Editing a nanobody against a Streptomyces HNH nuclease domain protein

The surface this nanobody covers is made mostly of loops, drawn from near both ends of the target sequence, with charged and polar side chains lying among prolines and leucines. The target is an HNH nuclease domain-containing protein from Streptomyces. All structures and binding effects here are model predictions, and experiments might show otherwise.

Target sequence: MARKVKELEGDQCQICGTALRYLNRPYSEAAHIRGLGRPHHGPDELQNLLCLCANCHVLFDGLEIYVAPDGLVRGTRGSREPRPLRRDPRHPMDEAHLGYHRNLCNLNARKPAAD

Starting nanobody: EVQLVESGGGLVQPGGSLRLSCAASGFTFSNYNMAWFRQAPGKEREFVAESLPNGRAYYGASVVGRFTMSRDDSKNTVYLQMNSLRAEDTAVYYCAAGREPFNPVGADYWGQGTLVTVSS

This is the structural model for those sequences.
């Protein structure tokens, strides 16, 4: 599934649009929306994957950004300019996984920021 | 002289359809990514769709499944077929060309826009 999502999205970050090259080849990362392991038990399926650059992958896993129900990518603490998630139409997306991740972001936003 | 000229905008009811066109001239069309953006009053330009020279198309998540972008390199033209239109699709729609037009700063050329109004 990781290889498929990167092929569908052309190794271009769905959040910021960055198209990295590494060792003279396209480089991107397959990010699970709902984590596979404990405690989240997300499925290993295309509907649970995004194609991201390293920076956006870190931010997404770190619960700093999320995909809203309107399809816009927003910052968890409200400081980011909203942008549409970039999608190939053959890339199915499951709102249940996006909603799960977004709920984790909402819970994270209620915690005091470090410093 | 580079020109991007949009057409096909108009008034349409919710659930209706429109087809936008953008005719391009003054650059090597087959070397450029083409894109559609839209801007509602008081908002930033929002990415709608992008068409690559290899024939792949990408969409903003709010329009995927409803909008279809295509390009015809022999006519230097891109199209945006908009189906299942909603009130929130009301905006001025802009054609753009660039190397990375998904980001507005990555667009080298912009058209003047065509107005789409979705109202009952």

Numbering runs sequentially along each chain rather than by an antibody scheme. In the binder's CDR2, E50 forms a salt bridge with target R86, and Y59 pairs its backbone with that of target R87. CDR3 reaches target C16, G17, R83 and R86. Each candidate is made from and compared with the parent, the best design so far.

F102→R is expected to give a much weaker binder. In the parent, this CDR3 phenylalanine rests against target C16, G17, R83 and R86. The candidate cannot be placed reliably, so its contacts are unknown, but trading an aromatic ring for a positive charge beside two arginines plausibly brings repulsion.

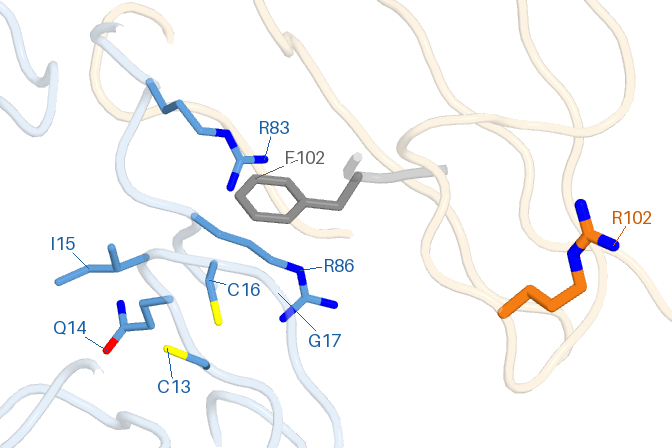
F102→R is overlaid on the parent's pose, with the old side chain gray, the new one orange, and target residues including C16, R83 and R86 blue. Only one of the repeated predictions is pictured each time, with dashes for its possible hydrogen bonds; the description keeps to bonds found in a majority of the models.

With Y58→H, predicted affinity falls. The CDR2 tyrosine lies across target E9, R86, R87 and D88. The smaller histidine may cover that patch less well in this parent, though the modelled arrangement is too uncertain to tell.

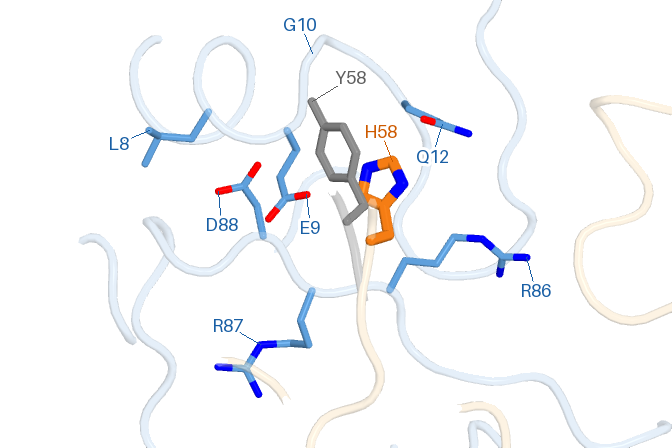
Y58→H is shown with target E9, R86, R87 and D88.

R56→K + Y58→H + N103→G is predicted to be highly advantageous and becomes the parent. The binder shifts on the target. Where R56 hydrogen-bonds to the backbone of target E7, K56 bonds to that of L8, lies against E9 and forms a salt bridge with D88, although target R90's like charge stays close. H58 hydrogen-bonds to target E9 and Q12 and still touches R86.

In CDR3, G103 gives up the asparagine's hydrogen bonds to target C16 and R83, and F102 no longer packs against target R83 and R86. Binder L52, V64 and P101 gain contact with target Q12, D88 and G17, respectively. Since Y58→H alone is predicted to be damaging, the histidine's value seems to depend on its companions, and no single edit can take the credit.

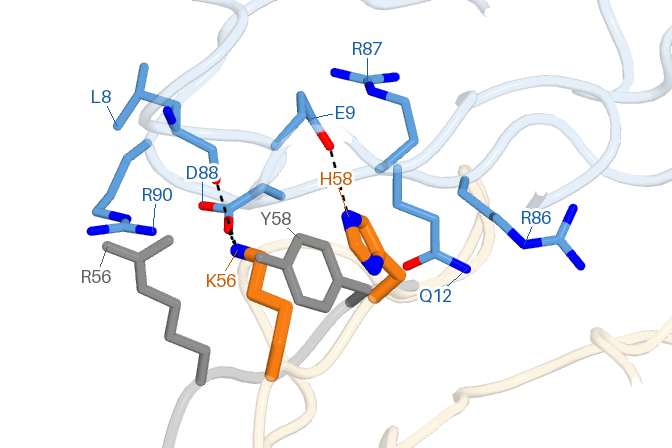
Y58→H and R56→K appear with target L8, E9, Q12, R86 and D88.

The modelled interaction gets much weaker with E50→I + H58→S + P104→R. These edits remove the acid paired with target R86, the ring bonded to target E9 and Q12, and the proline against target E81 and R83. No dependable structure emerges, and any of the three could be responsible.

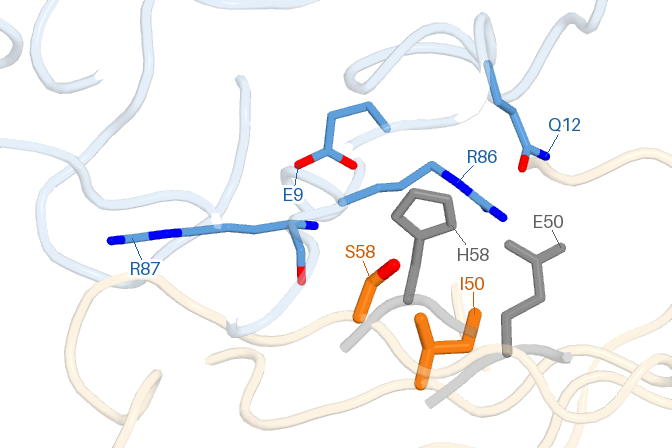
H58→S and E50→I are shown near target E9, Q12 and R86.

For L52→N + P104→L + V105→S, predicted affinity rises, and all three edits are carried forward. N52 replaces a nonpolar contact with a hydrogen bond to target Q12, matching amide to amide. Position 104 moves from target E81 and R83 to L72 and P82, nonpolar partners that suit leucine. Neither residue at 105 holds a lasting contact. The first two edits offer plausible explanations, but neither is tested alone.

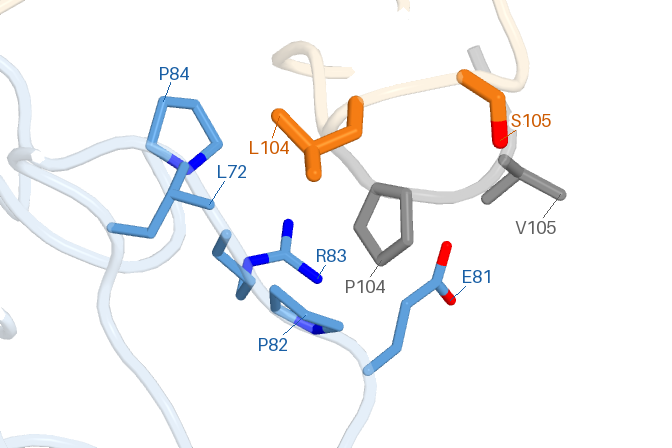
P104→L and V105→S appear with target L72, E81, P82 and R83.

L104→M is predicted to be neutral, so the parent keeps leucine. Leucine sits against target L72 and P82, whereas methionine only grazes these and target R83 and P84. A flexible nonpolar chain of similar size apparently serves about as well.

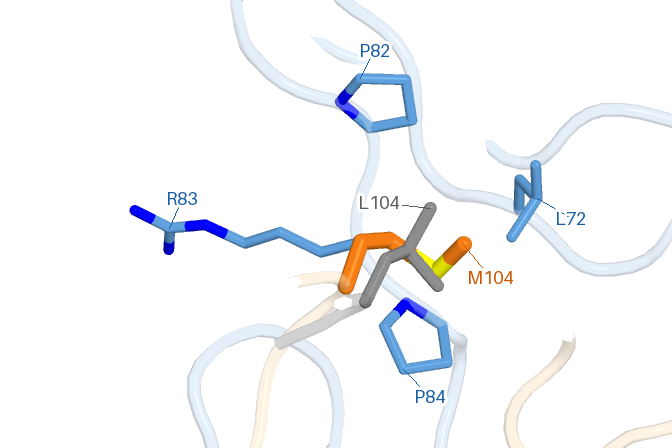
L104→M is shown beside target L72, P82, R83 and P84.

A107→G is predicted to be beneficial and joins the parent. Neither alanine nor glycine at this CDR3 position touches the target consistently, so the contacts do not explain the gain. Glycine might let the loop settle more comfortably, but that is conjecture.

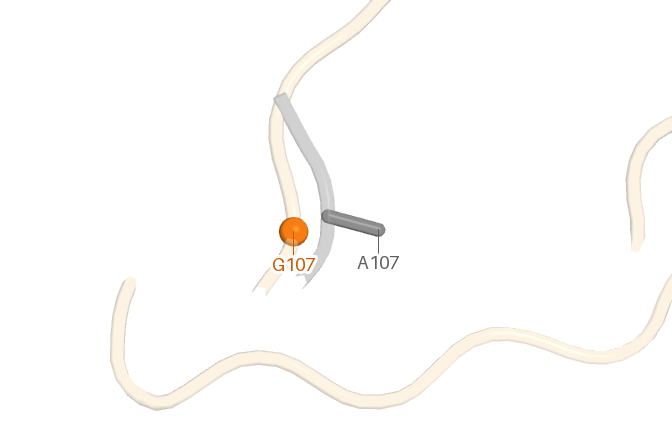
A107→G is shown with no target residue near enough to draw.

The candidate with H58→F is expected to be a weaker binder. Phenylalanine still lies against target E9, Q12 and R86, but it cannot make histidine's hydrogen bonds to E9 and Q12. Binder E50 also loses its bond to Q12. This suggests that the ring's nitrogens support a polar network that packing alone cannot replace.

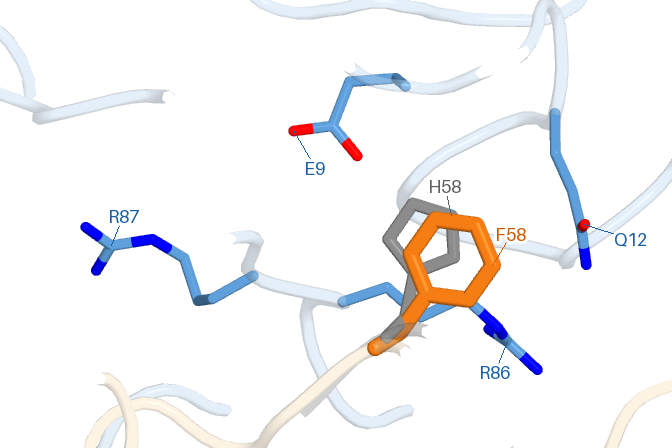
H58→F appears among target E9, Q12, R86 and R87.

N52→K + K56→R + E100→Q is predicted to be strongly deleterious. In the parent, N52 bonds to target Q12, K56 engages target L8, E9 and D88, and E100 has no regular partner. The candidate's placement is uncertain. A long, charged lysine may fit poorly beside Q12, and arginine may not reproduce K56's geometry, but the effects cannot be separated.

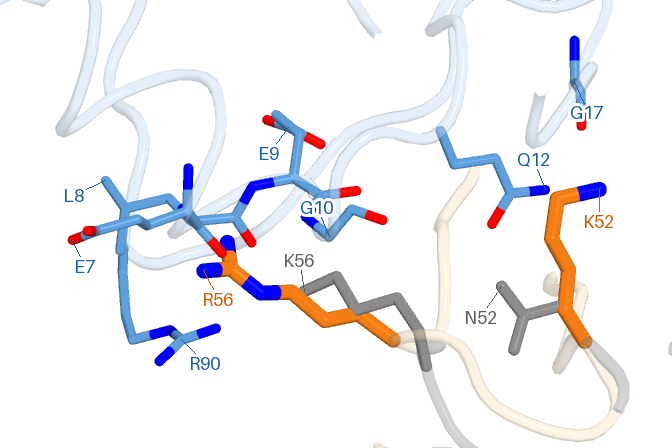
K56→R and N52→K are overlaid on the parent's pose near target L8, E9 and Q12.

Predicted affinity falls steeply with E50→R + K56→S + G103→M. The parent's salt bridges to target R86 and D88 both lose their binder partner, and a large side chain replaces a glycine that skims target R83 and P84. With no trustworthy structure, repulsion between binder R50 and target R86 remains a reasonable guess.

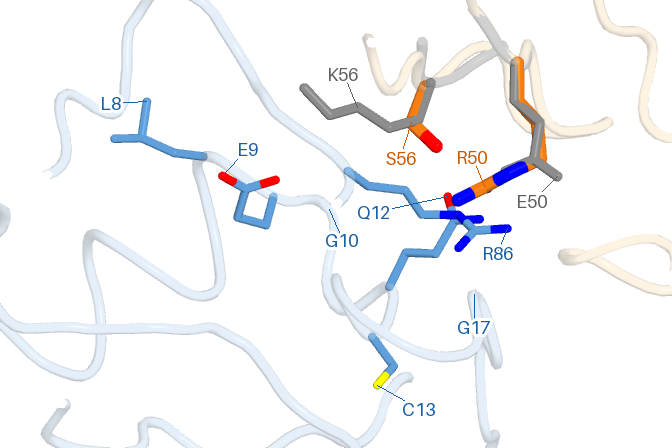
K56→S and E50→R are overlaid on the parent's pose near target E9, Q12 and R86.

E50→K + F102→L + G103→R makes the modelled interaction far weaker. The parent holds target R86 through both E50's acid and F102's backbone. The new contacts cannot be read reliably, but the edits would bring positive charges toward target R83 and R86, which probably disfavors binding.

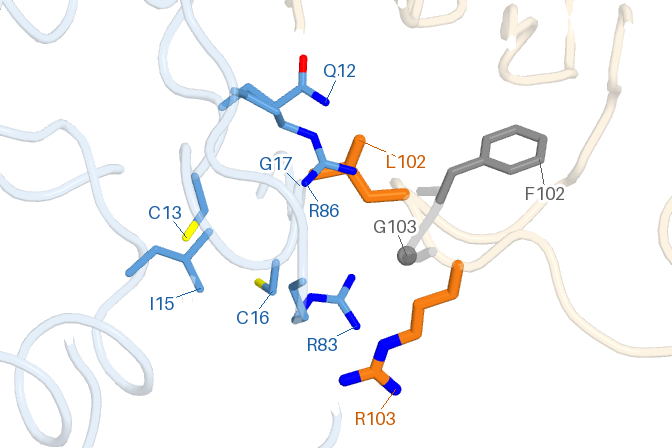
G103→R and F102→L are overlaid on the parent's pose near target C16, R83 and R86.

Y59→N + F102→Y + L104→Y is predicted to be severely damaging. The backbone hydrogen bonds from binder positions 59 and 102 to target R87 and R86 survive. However, N59 loses the tyrosine's contact with target P89, and Y104 merely brushes target R83, where leucine nestles against L72, P82 and P84. Lost nonpolar packing is a likely cause.

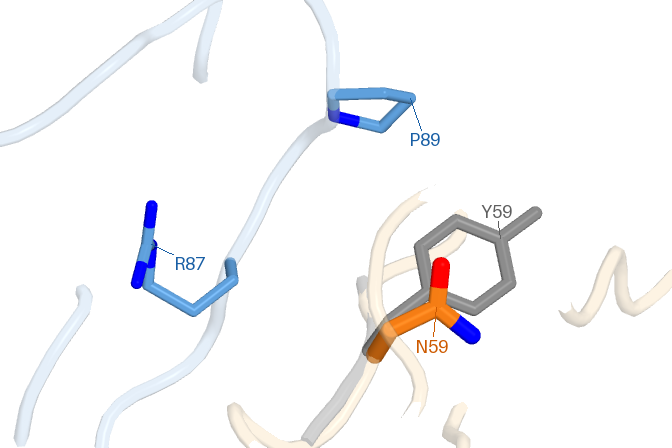
Y59→N is shown with target R87 and P89.

With Y59→L alone, predicted affinity falls sharply. The backbone bond to target R87 persists, and binder H58 even gains contact with that arginine, but the contact with target P89 disappears. Aromatic rings stack well on proline, and neither asparagine nor leucine keeps this contact, so the flat ring probably matters more than nonpolar character alone.

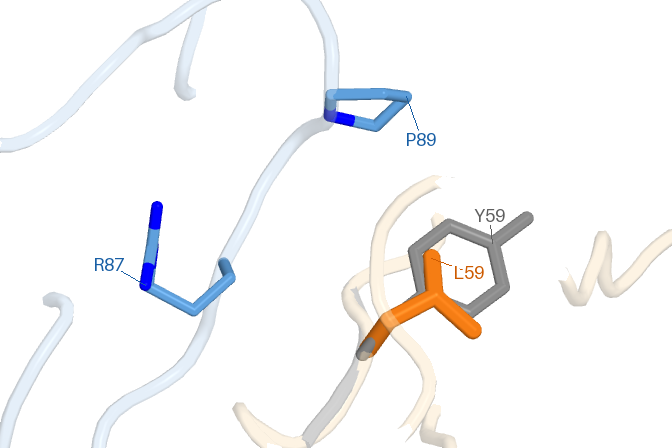
Y59→L is shown with target R87 and P89.

G103→S is predicted to be tolerated, with no clear gain, and glycine stays. Glycine lightly touches target R83 and P84, and serine lightly touches only P84. There seems to be room for a small side chain but little for it to do.

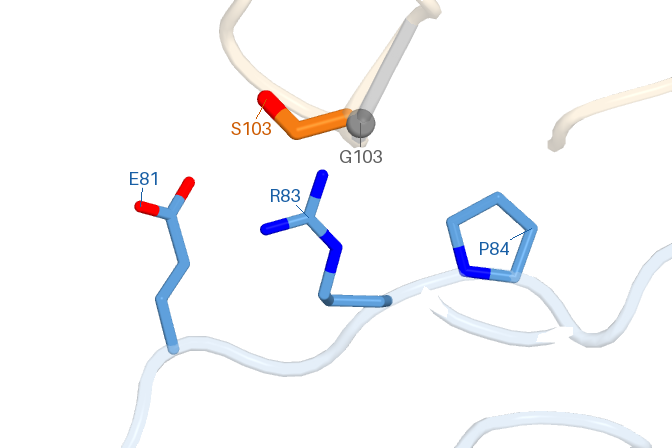
G103→S appears near target E81, R83 and P84.

P101→E + G103→L + L104→F is expected to yield a far weaker binder. E101 trades proline's contact with target G17 for a glancing one with C16, and L103 finds no steady partner. F104 leaves target L72, P82 and P84 and only grazes R86, while binder F102 loses its backbone bond to R86. CDR3 appears to loosen as a whole, with no one edit clearly to blame.

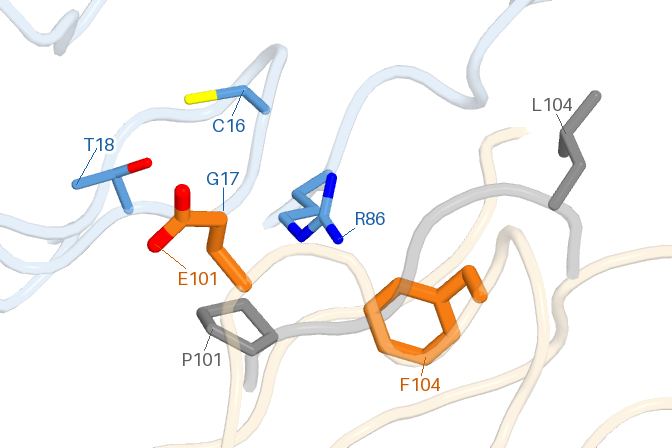
L104→F and P101→E appear near target C16, G17 and R86, with the parent overlaid on the new pose.

Under H58→R + F102→H + L104→M, the modelled interaction gets much weaker. No reliable arrangement is found. Because L104→M is predicted to be neutral in an earlier parent, suspicion falls on the other edits. Arginine would replace the compact ring bonded to target E9 and Q12 with a long, positive side chain next to target R86.

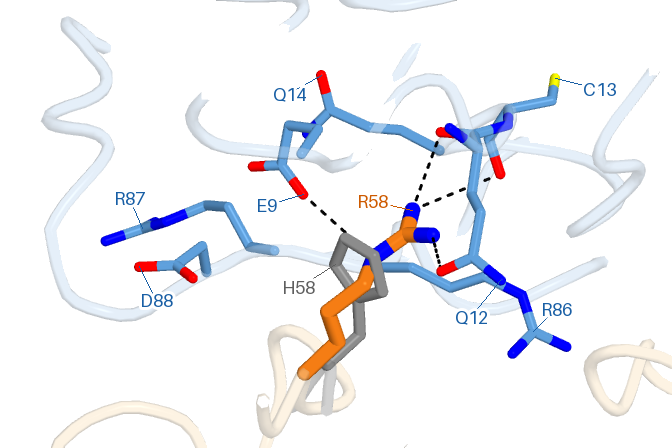
H58→R is shown among target E9, Q12, R86 and D88.

E50→Q is predicted to be highly deleterious. Glutamine has nearly glutamate's shape and keeps the hydrogen bond to target Q12, but it cannot form the salt bridge with target R86. A new bond from binder H58 to the backbone of target E9 does not compensate. This single edit points to the negative charge itself as what matters.

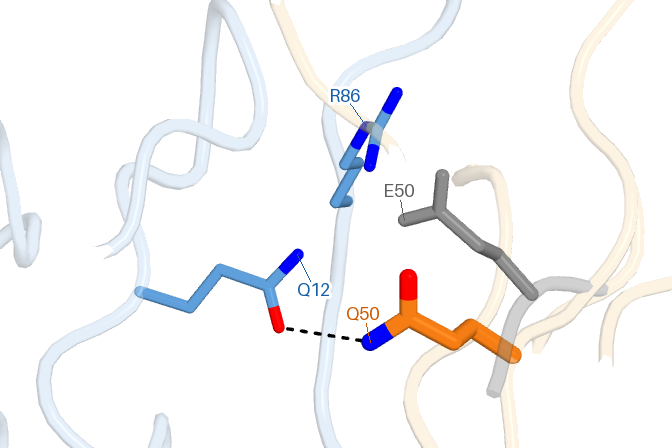
E50→Q appears with target Q12 and R86.

S105→T leaves predicted affinity essentially unchanged, and the parent keeps serine. Neither side chain makes a persistent contact with the target, which fits the indifference to this modest swap.

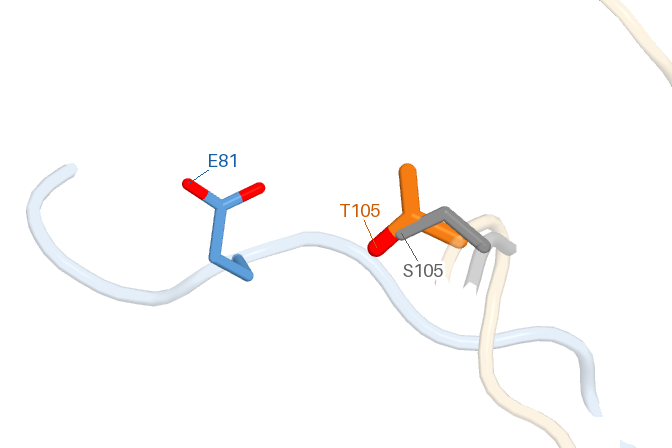
S105→T is shown with target E81.

The best design overall carries L52→N + R56→K + Y58→H + N103→G + P104→L + V105→S + A107→G. It is expected to be a much stronger binder than the starting nanobody, and its interface is modelled with confidence.

Final nanobody: EVQLVESGGGLVQPGGSLRLSCAASGFTFSNYNMAWFRQAPGKEREFVAESNPNGKAHYGASVVGRFTMSRDDSKNTVYLQMNSLRAEDTAVYYCAAGREPFGLSGGDYWGQGTLVTVSS

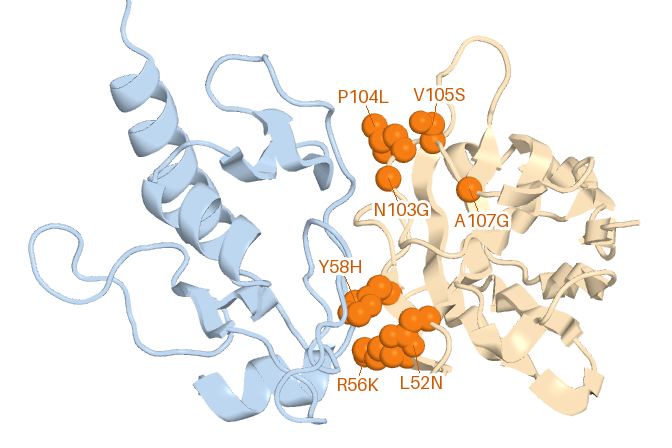
The whole final complex shows the target in pale blue and the binder in pale orange, with side chains that differ from the start as orange spheres.

Against this target, the predictions favor a polar CDR2 network flanked by nonpolar packing. Single edits give the firmest evidence: the binder does best with an acid at 50 facing target R86, an aromatic ring at 59 on target P89 and, in the shifted pose, a hydrogen-bonding histidine at 58 for target E9 and Q12. Binder N52, bonded to target Q12, and K56, paired with target D88, complete the network, though their support comes only from combined edits.

In CDR3, the predictions favor keeping P101 against target G17 and F102 beside target R86, with glycine or serine at 103, leucine or methionine at 104 toward target L72, P82 and P84, and glycine at 107. Binder position 105 accepts serine or threonine. They argue against neutralizing E50, removing the ring at 59 or adding positive charge near target R83 and R86, and, less certainly, against bulky residues at 103 or aromatic ones at 104.